Reading a nanobody interface, one swap at a time

The starting design is a nanobody set against an inhibitor I9 domain-containing protein from Nocardia, or possibly one domain of it.

Target sequence: MQNDSTVFRVRFIPLIDKPSGEDESEFTSRLKSVGAMVIYGEYPDAVTIGATTQAADHIAELPFVRTVDVVIED

Starting design: DVQLVESGGGSVQAGGSLRLSCAASGKTSIILTIGWFRQAPGKEREGVAAGRTRDGTFYYADSVKGRFTVSLDNAENTVYLQMNSLKPEDTALYYCAATKSFTRWLLDPDLMDYWGQGTQVTVSS

Predicted complex (target, then binder):
């Protein structure tokens, strides 16, 4: 049985000038609420996370998130 | 290692209907977004309708809203495009496309990873 979690890469909409503290807080809160864990990286750079597919979908709903891609290990 | 094959294209008179099919095979479990795109001669490829495979919610281009409907058959790994009230400007090569990404810009062809060969739709006046 494939496990419920896999690895995703979150990419954000490019900022005009500076990272948004409000968006960073919302991203962190969304990760907690959906049970996703950061493996590597931090906003506003790309973030690699462990998450279920349902969690990744909900993360992609954030207005400042551009894409959430499945990372295929091999 | 995902293959998409479209079918159902053809010629109809304006006001007619067609139903396109896209059969997906291979590692279909990695497809998170799927949709329909089209390219008329001399124009850029444009998104027609796309959505998430998980919930079957689809977003449509304004030019086709109310006339086109997408549906999924998860048991058959097939997505359909029902096209009603067809107009000559709908004439194009229609493609099925899919991606391993969740994104809010579902109609952006640059975000798609996999493409079918296309099926021609011709609508005459």
């Amino acid at each position: 049985m494939q496990n419920d979690s896999t690895v995703f890469r979150v990419r954000f909409i490019p900022l005009i000038d500076k990272p948004s503290g409000e968006d960073e807080s919302e991203f962190t809160s969304r990760l907690k609420s959906v049970g996703a864990m950061v493996i590597y990286g931090e906003y506003p750079d790309a973030v690699t996370i462990g998450a279920t597919t349902q969690a990744a979908d909900h993360i992609a709903e954030l207005p400042f998130v551009r894409t959430v891609d499945v990372v295929i290990e091999d | 290692d995902v293959q998409l094959v479209e079918s159902g294209g053809g010629s109809v008179q304006a006001g007619g209907s067609l139903r396109l099919s896209c059969a997906a095979s291979g590692k279909t479990s990695i497809i998170l977004t799927i949709g329909w795109f089209r390219q008329a001669p001399g124009k850029e490829r444009e998104g027609v309708a796309a959505g998430r495979t998980r919930d079957g919610t689809f977003y449509y281009a304004d030019s086709v809203k109310g006339r086109f409907t997408v549906s999924l058959d998860n048991a058959e790994n097939t997505v359909y495009l029902q096209m009603n009230s067809l107009k000559p400007e709908d004439t194009a090569l229609y493609y099925c496309a899919a991606t391993k990404s969740f994104t809010r810009w579902l109609l952006d062809p640059d975000l798609m990873d996999y493409w079918g060969q296309g099926t021609q739709v011709t609508v005459s006046s």

Residues are numbered sequentially along each chain, not by an antibody scheme. The structures are computed, and every verdict rests on prediction rather than measured affinity.

The binder's CDR3 lies along a target strand, where K100 and F102 make backbone hydrogen bonds with the target's V70 and V68. F102 also leans on a neighboring helix, which the binder's R52, R54 and D55 face from CDR2 near the target's D57. In CDR1, L32 rests on the target's V70. Each design is made from the running best and compared with it.

1. Q: The binder's R54 touches the target's Q54 and forms a salt bridge with D57. If R54→F were made, would you expect a stronger or weaker binder? A: Stronger, by prediction, and this becomes the running best. F54 lies against the target's T53 and D57. A flat ring covering the helix may be worth more than an exposed salt bridge, which competes with water.

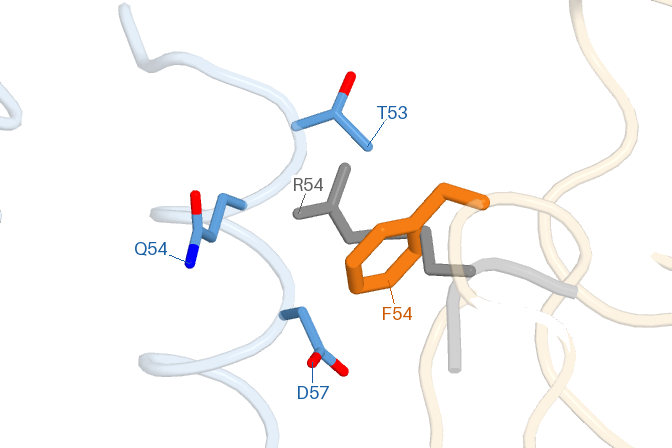
R54→F beside the target's T53, Q54 and D57, with the old side chain gray, the new one orange and target residues blue. The close-ups each come from a single predicted structure, whose polar contacts are dashed; the discussion ignores those that don't recur across predictions.

2. Q: The binder's F102 rests on the target's T53, A56 and D57. True or false: compared with the running best, F102→L changes predicted binding very little. A: False; it deteriorates, and F102 stays. Leucine keeps the backbone bond to the target's V68 and touches A56, D57 and V68, but loses T53. It probably fills the space between helix and strand less fully than the ring.

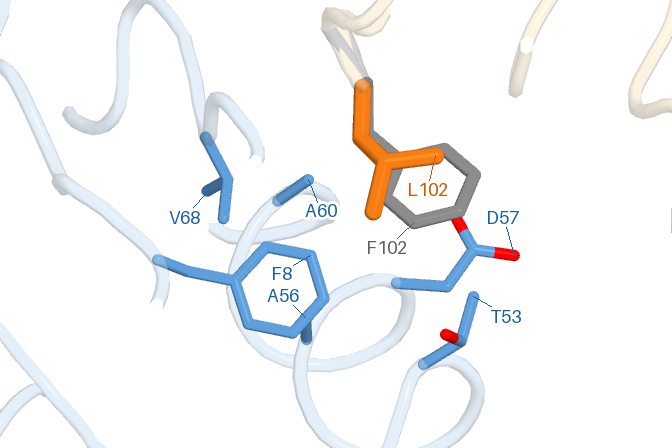
F102→L among the target's F8, T53, A56, D57, A60 and V68.

3. Q: The binder's L32 grazes the target's F8, T53, V68 and V70, while F102 sits on the helix. Would L32→Y with F102→L strengthen the predicted grip? A: No, it weakens greatly, and neither swap is kept. Y32 reaches the target's Q2, F8, T53 and V70, and L102 sits as in design 2. However, the binder's K100 and R104 lose hydrogen bonds to the backbone of V70 and L62, suggesting that CDR3 is less well seated.

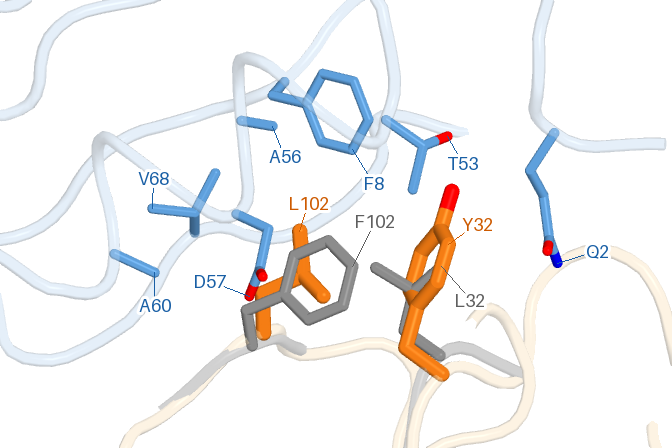
L32→Y and F102→L with the target's Q2, F8, T53, A56, D57, A60 and V68.

4. Q: If L32→Y alone replaced the leucine that grazes the target's F8, T53, V68 and V70, would you expect a stronger or weaker binder? A: Neither; the prediction is comparable, and L32 stays. Tyrosine settles against F8, T53 and V70, perhaps offset by the binder's R52 and R104 losing contacts with D57 and L62. The large drop in design 3 therefore seems to depend on the combination.

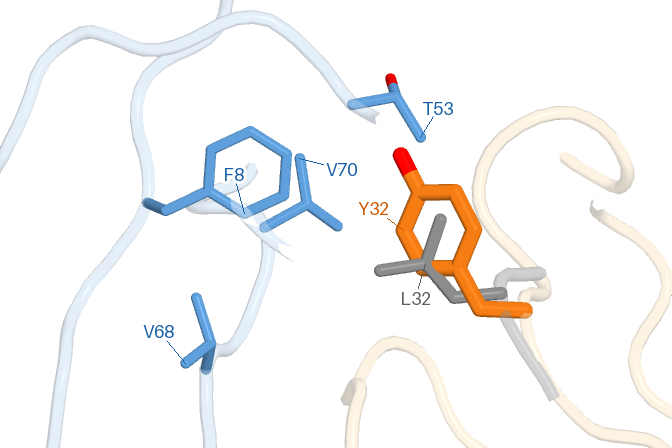
L32→Y next to the target's F8, T53, V68 and V70.

5. Q: The binder's K100 bonds to the target's V70 through its backbone. R104 touches E61 and P63 and hydrogen-bonds to the backbone of L62 and P63. True or false: K100→S with R104→W changes predicted binding very little. A: False; it deteriorates sharply, and the pair is dropped. No reliable placement emerges. Tryptophan may be unable to reproduce arginine's hydrogen bonds, but either swap could be responsible.

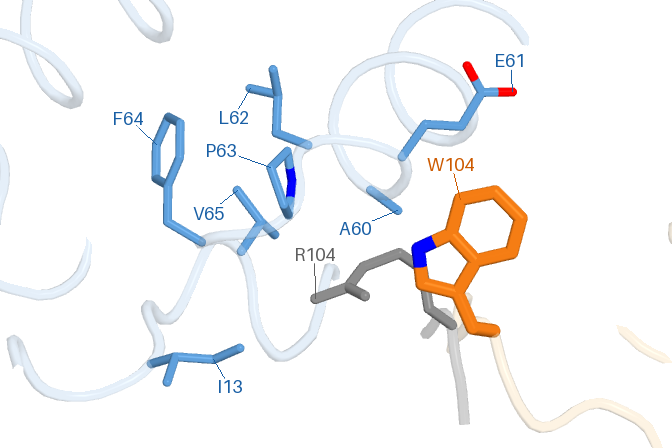
R104→W near the target's I13 and the stretch from A60 to V65.

6. Q: The ring of the binder's F102 meets the target's T53, A56 and D57. Would F102→Y strengthen the predicted grip? A: No, it weakens greatly, and F102 remains. The model cannot settle on a binding position. Tyrosine adds only a hydroxyl, so the site plausibly lacks either the room or a hydrogen-bond partner for it.

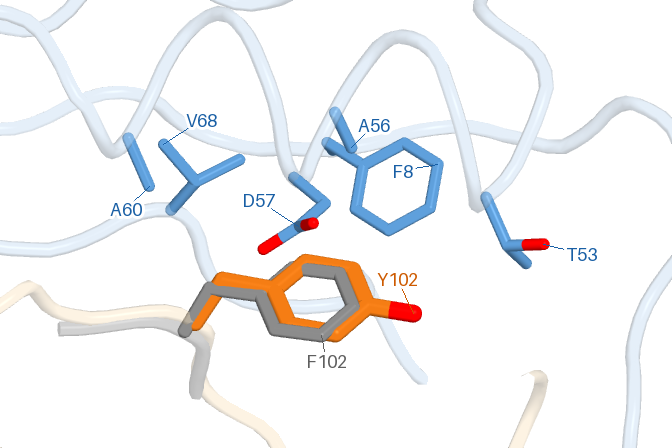
F102→Y with the target's F8, T53, A56, D57, A60 and V68.

7. Q: The binder's I30 touches the target's I72, while M112 has no lasting target contact. If I30→S and M112→Y were made, would you expect a stronger or weaker binder? A: Stronger, as modelled, and both join the running best. S30 lies against the target's V70, the binder's S101 presses closer to D69, and Y112 still makes no lasting contact. A small residue may let CDR1 approach the strand, or tyrosine may support CDR3; the credit cannot be divided.

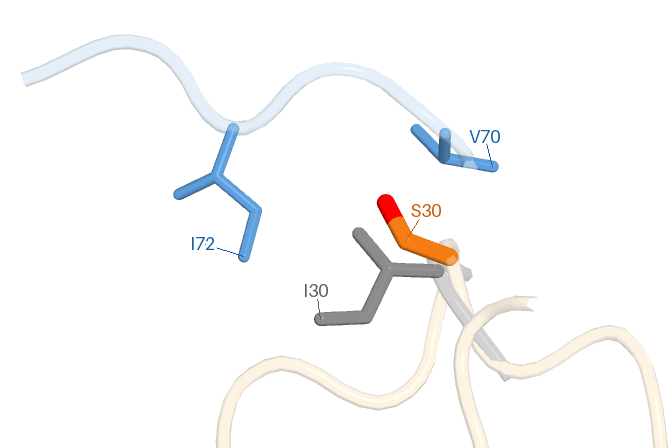
I30→S beside the target's V70 and I72.

8. Q: The binder's R104 touches the target's E61 and P63 and bonds to the backbone of L62 and P63. True or false: R104→I changes predicted binding very little. A: False; it deteriorates, so R104 stays. Isoleucine keeps only the contact with E61. Backbone carbonyls at the end of a helix welcome hydrogen-bond donors, and this short hydrocarbon side chain offers none, which likely explains the loss.

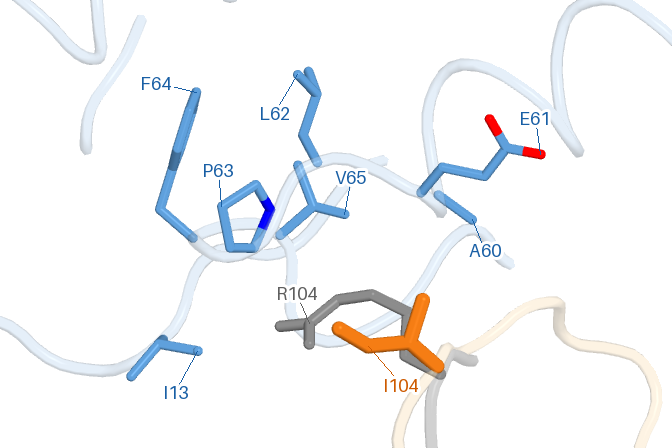
R104→I near the target's I13 and residues A60 through V65.

9. Q: The binder's S101 touches and hydrogen-bonds to the target's D69. Would S101→P strengthen the predicted grip? A: No, it weakens greatly and is discarded, with the binder's placement left uncertain. Proline removes the hydroxyl and constrains the backbone, probably a poor fit between K100 and F102, which both pair with the target strand.

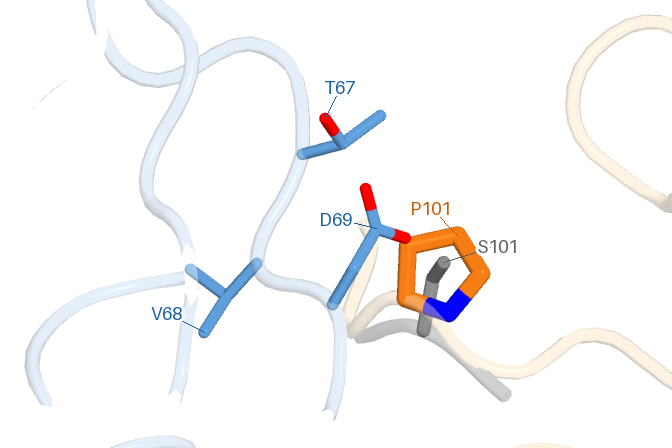
S101→P opposite the target's T67, V68 and D69.

10. Q: The binder's R52 rests on the target's D57 and forms a salt bridge with it. If R52→S were made, would you expect a stronger or weaker binder? A: Stronger, in the prediction, and S52 is carried forward. Serine has no persistent target contact, but the binder's F102 now also reaches A60. Removing the long arginine may let that ring sit better against the helix.

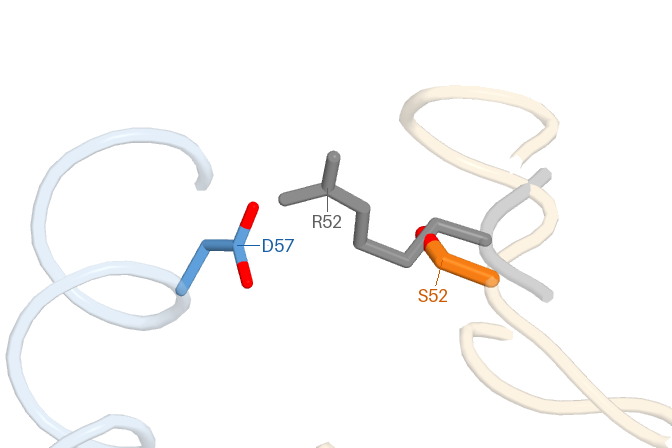
R52→S near the target's D57.

11. Q: The binder's L32 rests on the target's V70, and L111 brushes R66 and T67. True or false: L32→S with L111→M changes predicted binding very little. A: False; it deteriorates sharply, and both leucines stay. No dependable complex is modelled. Losing nonpolar cover over V70 is a plausible cause, though the methionine's part is unknown.

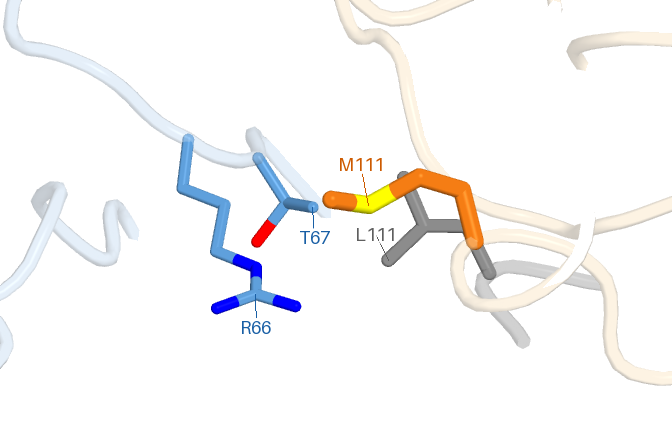
L111→M beside the target's R66 and T67.

12. Q: The binder's S101 bonds to the target's D69, and F102 spans T53, A56, D57 and A60. Would S101→A with F102→L strengthen the predicted grip? A: No, it weakens greatly, and the running best stands. Alanine touches T67 and D69 without the hydrogen bond, leucine loses T53 and A60, and the binder's R104 loses its bond to P63. F102→L was already costly alone, and the missing hydroxyl may add to that.

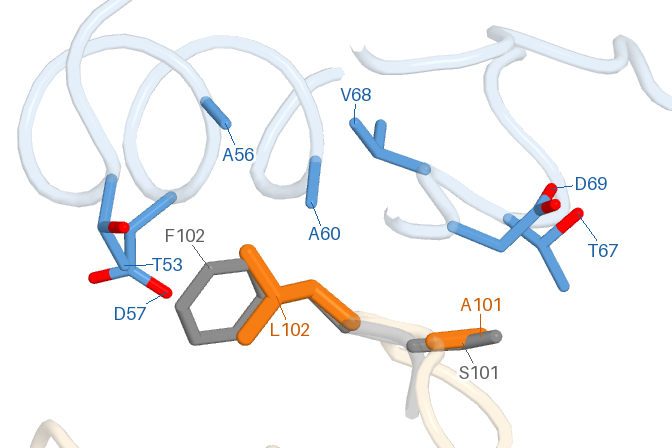
S101→A and F102→L with the target's T53, A56, D57, A60, T67, V68 and D69.

13. Q: The binder's D55 sits near the target's D57, also negative, while L111 brushes R66 and T67. If D55→S and L111→I were made, would you expect a stronger or weaker binder? A: Stronger, as computed, and both enter the running best. S55 just skims D57, and I111 just skims R66. Relief of charge repulsion is a likely reason, although neither swap is tested alone.

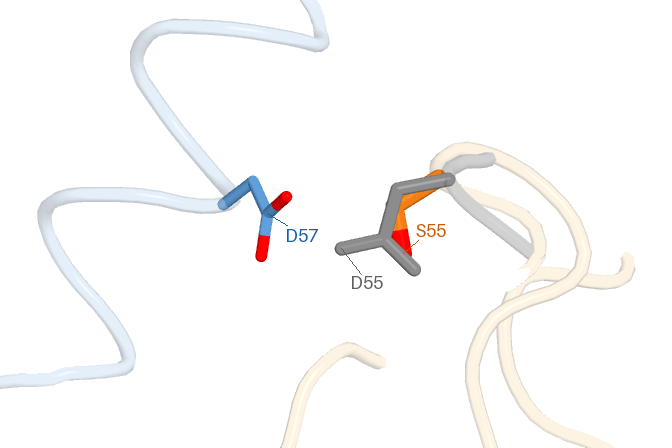
D55→S near the target's D57.

14. Q: The binder's L32 lies against the target's V70. True or false: L32→E changes predicted binding very little. A: False; it deteriorates sharply, and L32 is retained. The model finds no convincing arrangement. This largely nonpolar patch accepted tyrosine, but glutamate would probably have to shed water there without a compensating partner.

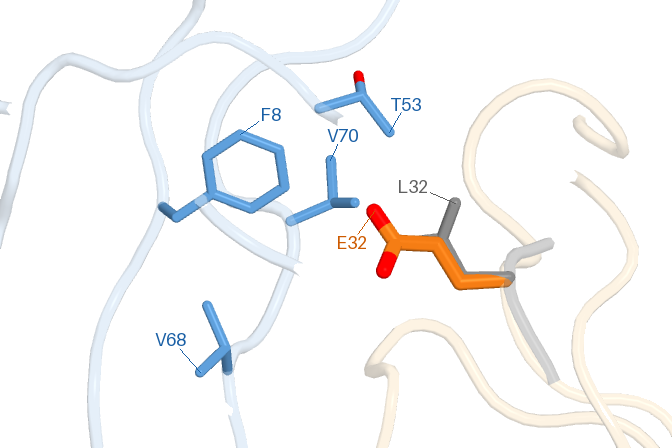
L32→E, laid onto the earlier design's pose, with the target's F8, T53, V68 and V70.

15. Q: The binder's S30 touches the target's V70 and now hydrogen-bonds to E73, while F102 covers the helix from T53 to A60. Would S30→H with F102→D strengthen the predicted grip? A: No, it weakens greatly, and neither is kept. The docking becomes uncertain. Aspartate would replace the ring with a negative charge near the target's D57, a likely penalty, though histidine may contribute too.

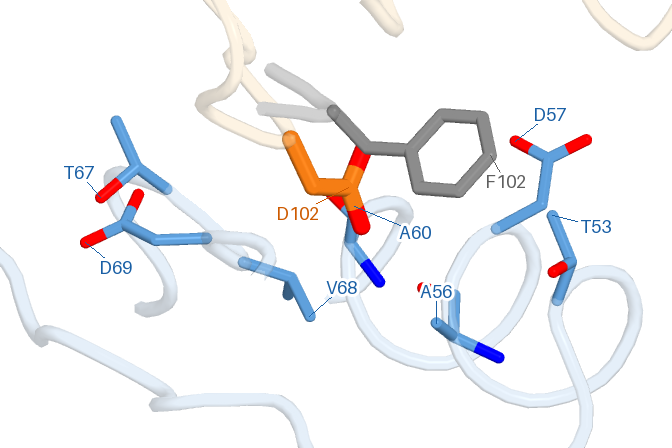
F102→D, laid onto the earlier design's pose, with the target's T53, A56, D57, A60, T67, V68 and D69.

16. Q: The binder's S30 touches the target's V70 and bonds to E73. If S30→E were made, would you expect a stronger or weaker binder? A: Much weaker, by prediction, so S30 stays. Glutamate gives up both contacts and touches I72, as the binder's K100 now does too. It is probably too long for serine's spot, and its charge is ill suited to the acidic E73.

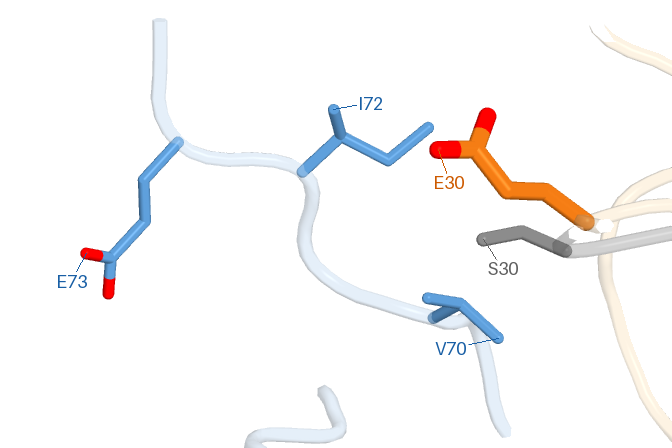
S30→E beside the target's V70, I72 and E73.

17. Q: The binder's S101 bonds to the target's D69, and R104 touches E61 and P63 and bonds to the P63 backbone. True or false: S101→R with R104→L changes predicted binding very little. A: False; it deteriorates sharply, and the pair is set aside. R101 touches T67 and gains a salt bridge with D69, while L104 keeps only E61. The new bridge apparently cannot offset losing P63, and arginine's bulk at 101 may carry its own cost.

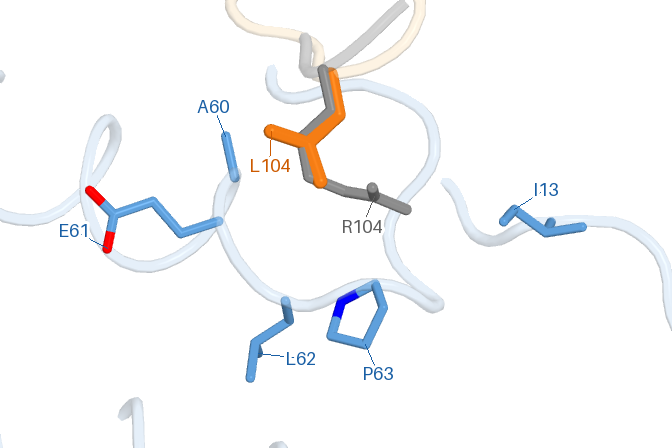
R104→L near the target's I13, A60, E61, L62 and P63.

18. Q: The binder's S30 meets the target's V70 and E73, and R104 meets E61 and P63. Would S30→L with R104→N strengthen the predicted grip? A: No, it weakens greatly, and the running best is unchanged. L30 touches I72 instead, and N104 bonds to the backbone of A60 and E61 but misses P63. The binder's S101 gains T67, while F54 loses D57 and F102 loses A60. The binder seems to shift on the helix, and either swap could be the cause.

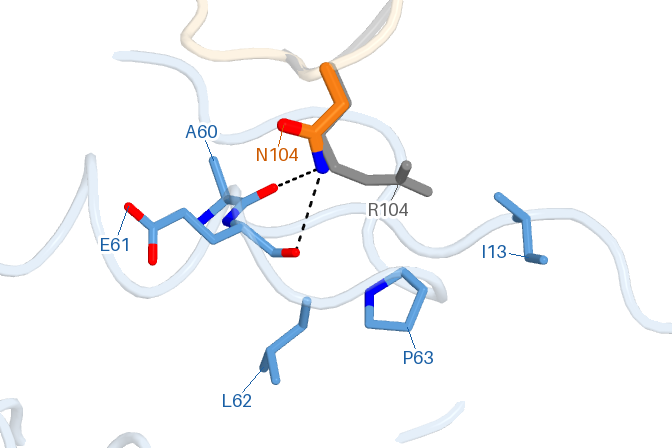
R104→N near the target's I13, A60, E61, L62 and P63.

19. Q: The binder's L32 rests on the target's V70, and S101 bonds to D69. If L32→F and S101→L were made, would you expect a stronger or weaker binder? A: Much weaker, as modelled, with no trustworthy placement, and neither is kept. Since position 32 earlier tolerated tyrosine, suspicion falls more on leucine, which cannot replace serine's bond to D69. That remains an inference.

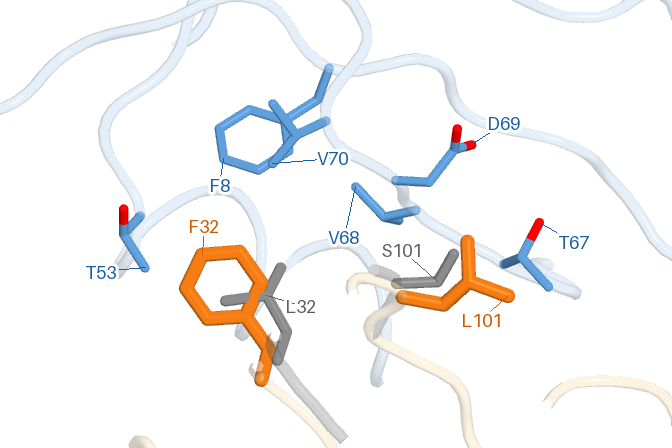
L32→F and S101→L with the target's F8, T53, T67, V68, D69 and V70.

The overall best is design 13, carrying I30→S, R52→S, R54→F, D55→S, L111→I and M112→Y. It is predicted to bind far better than the start, with a confidently modelled interface.

Final design: DVQLVESGGGSVQAGGSLRLSCAASGKTSSILTIGWFRQAPGKEREGVAAGSTFSGTFYYADSVKGRFTVSLDNAENTVYLQMNSLKPEDTALYYCAATKSFTRWLLDPDIYDYWGQGTQVTVSS

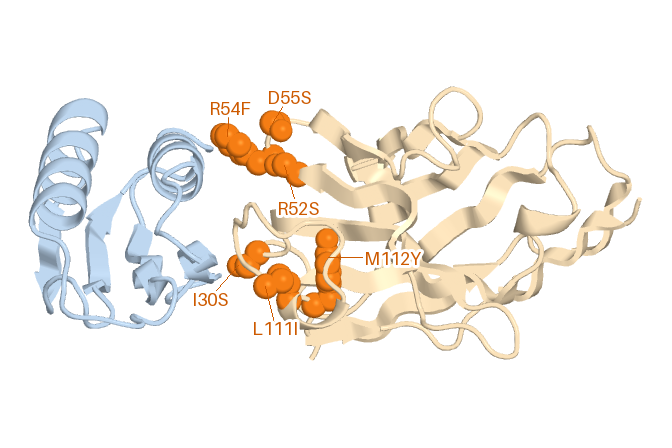
The whole final complex, with the target pale blue, the binder pale orange and side chains that differ from the start as orange spheres.

For this target, the predictions favor a CDR3 that pairs with the strand at V68 and V70 through the backbones of F102 and K100. In the final model, the binder's K100 also forms a salt bridge with E73, and T103 and W105 meet R66. Binder position 102 does best with phenylalanine against the helix, ahead of leucine and well ahead of tyrosine. Position 104 favors arginine, which reaches the P63 backbone. Position 101 favors serine facing D69, although only proline was tried there alone.

Around that core, the predictions favor a small polar residue at binder position 30, near the target's V70 and E73, and leucine at 32, with tyrosine comparable. In CDR2 they favor phenylalanine at 54 and serine at 52 over salt bridges to D57, with serine at 55 supported only as part of a pair. They argue against acidic side chains at 30 and 32, and probably at 55 and 102, against proline at 101, and against trading away the hydrogen bonds of R104.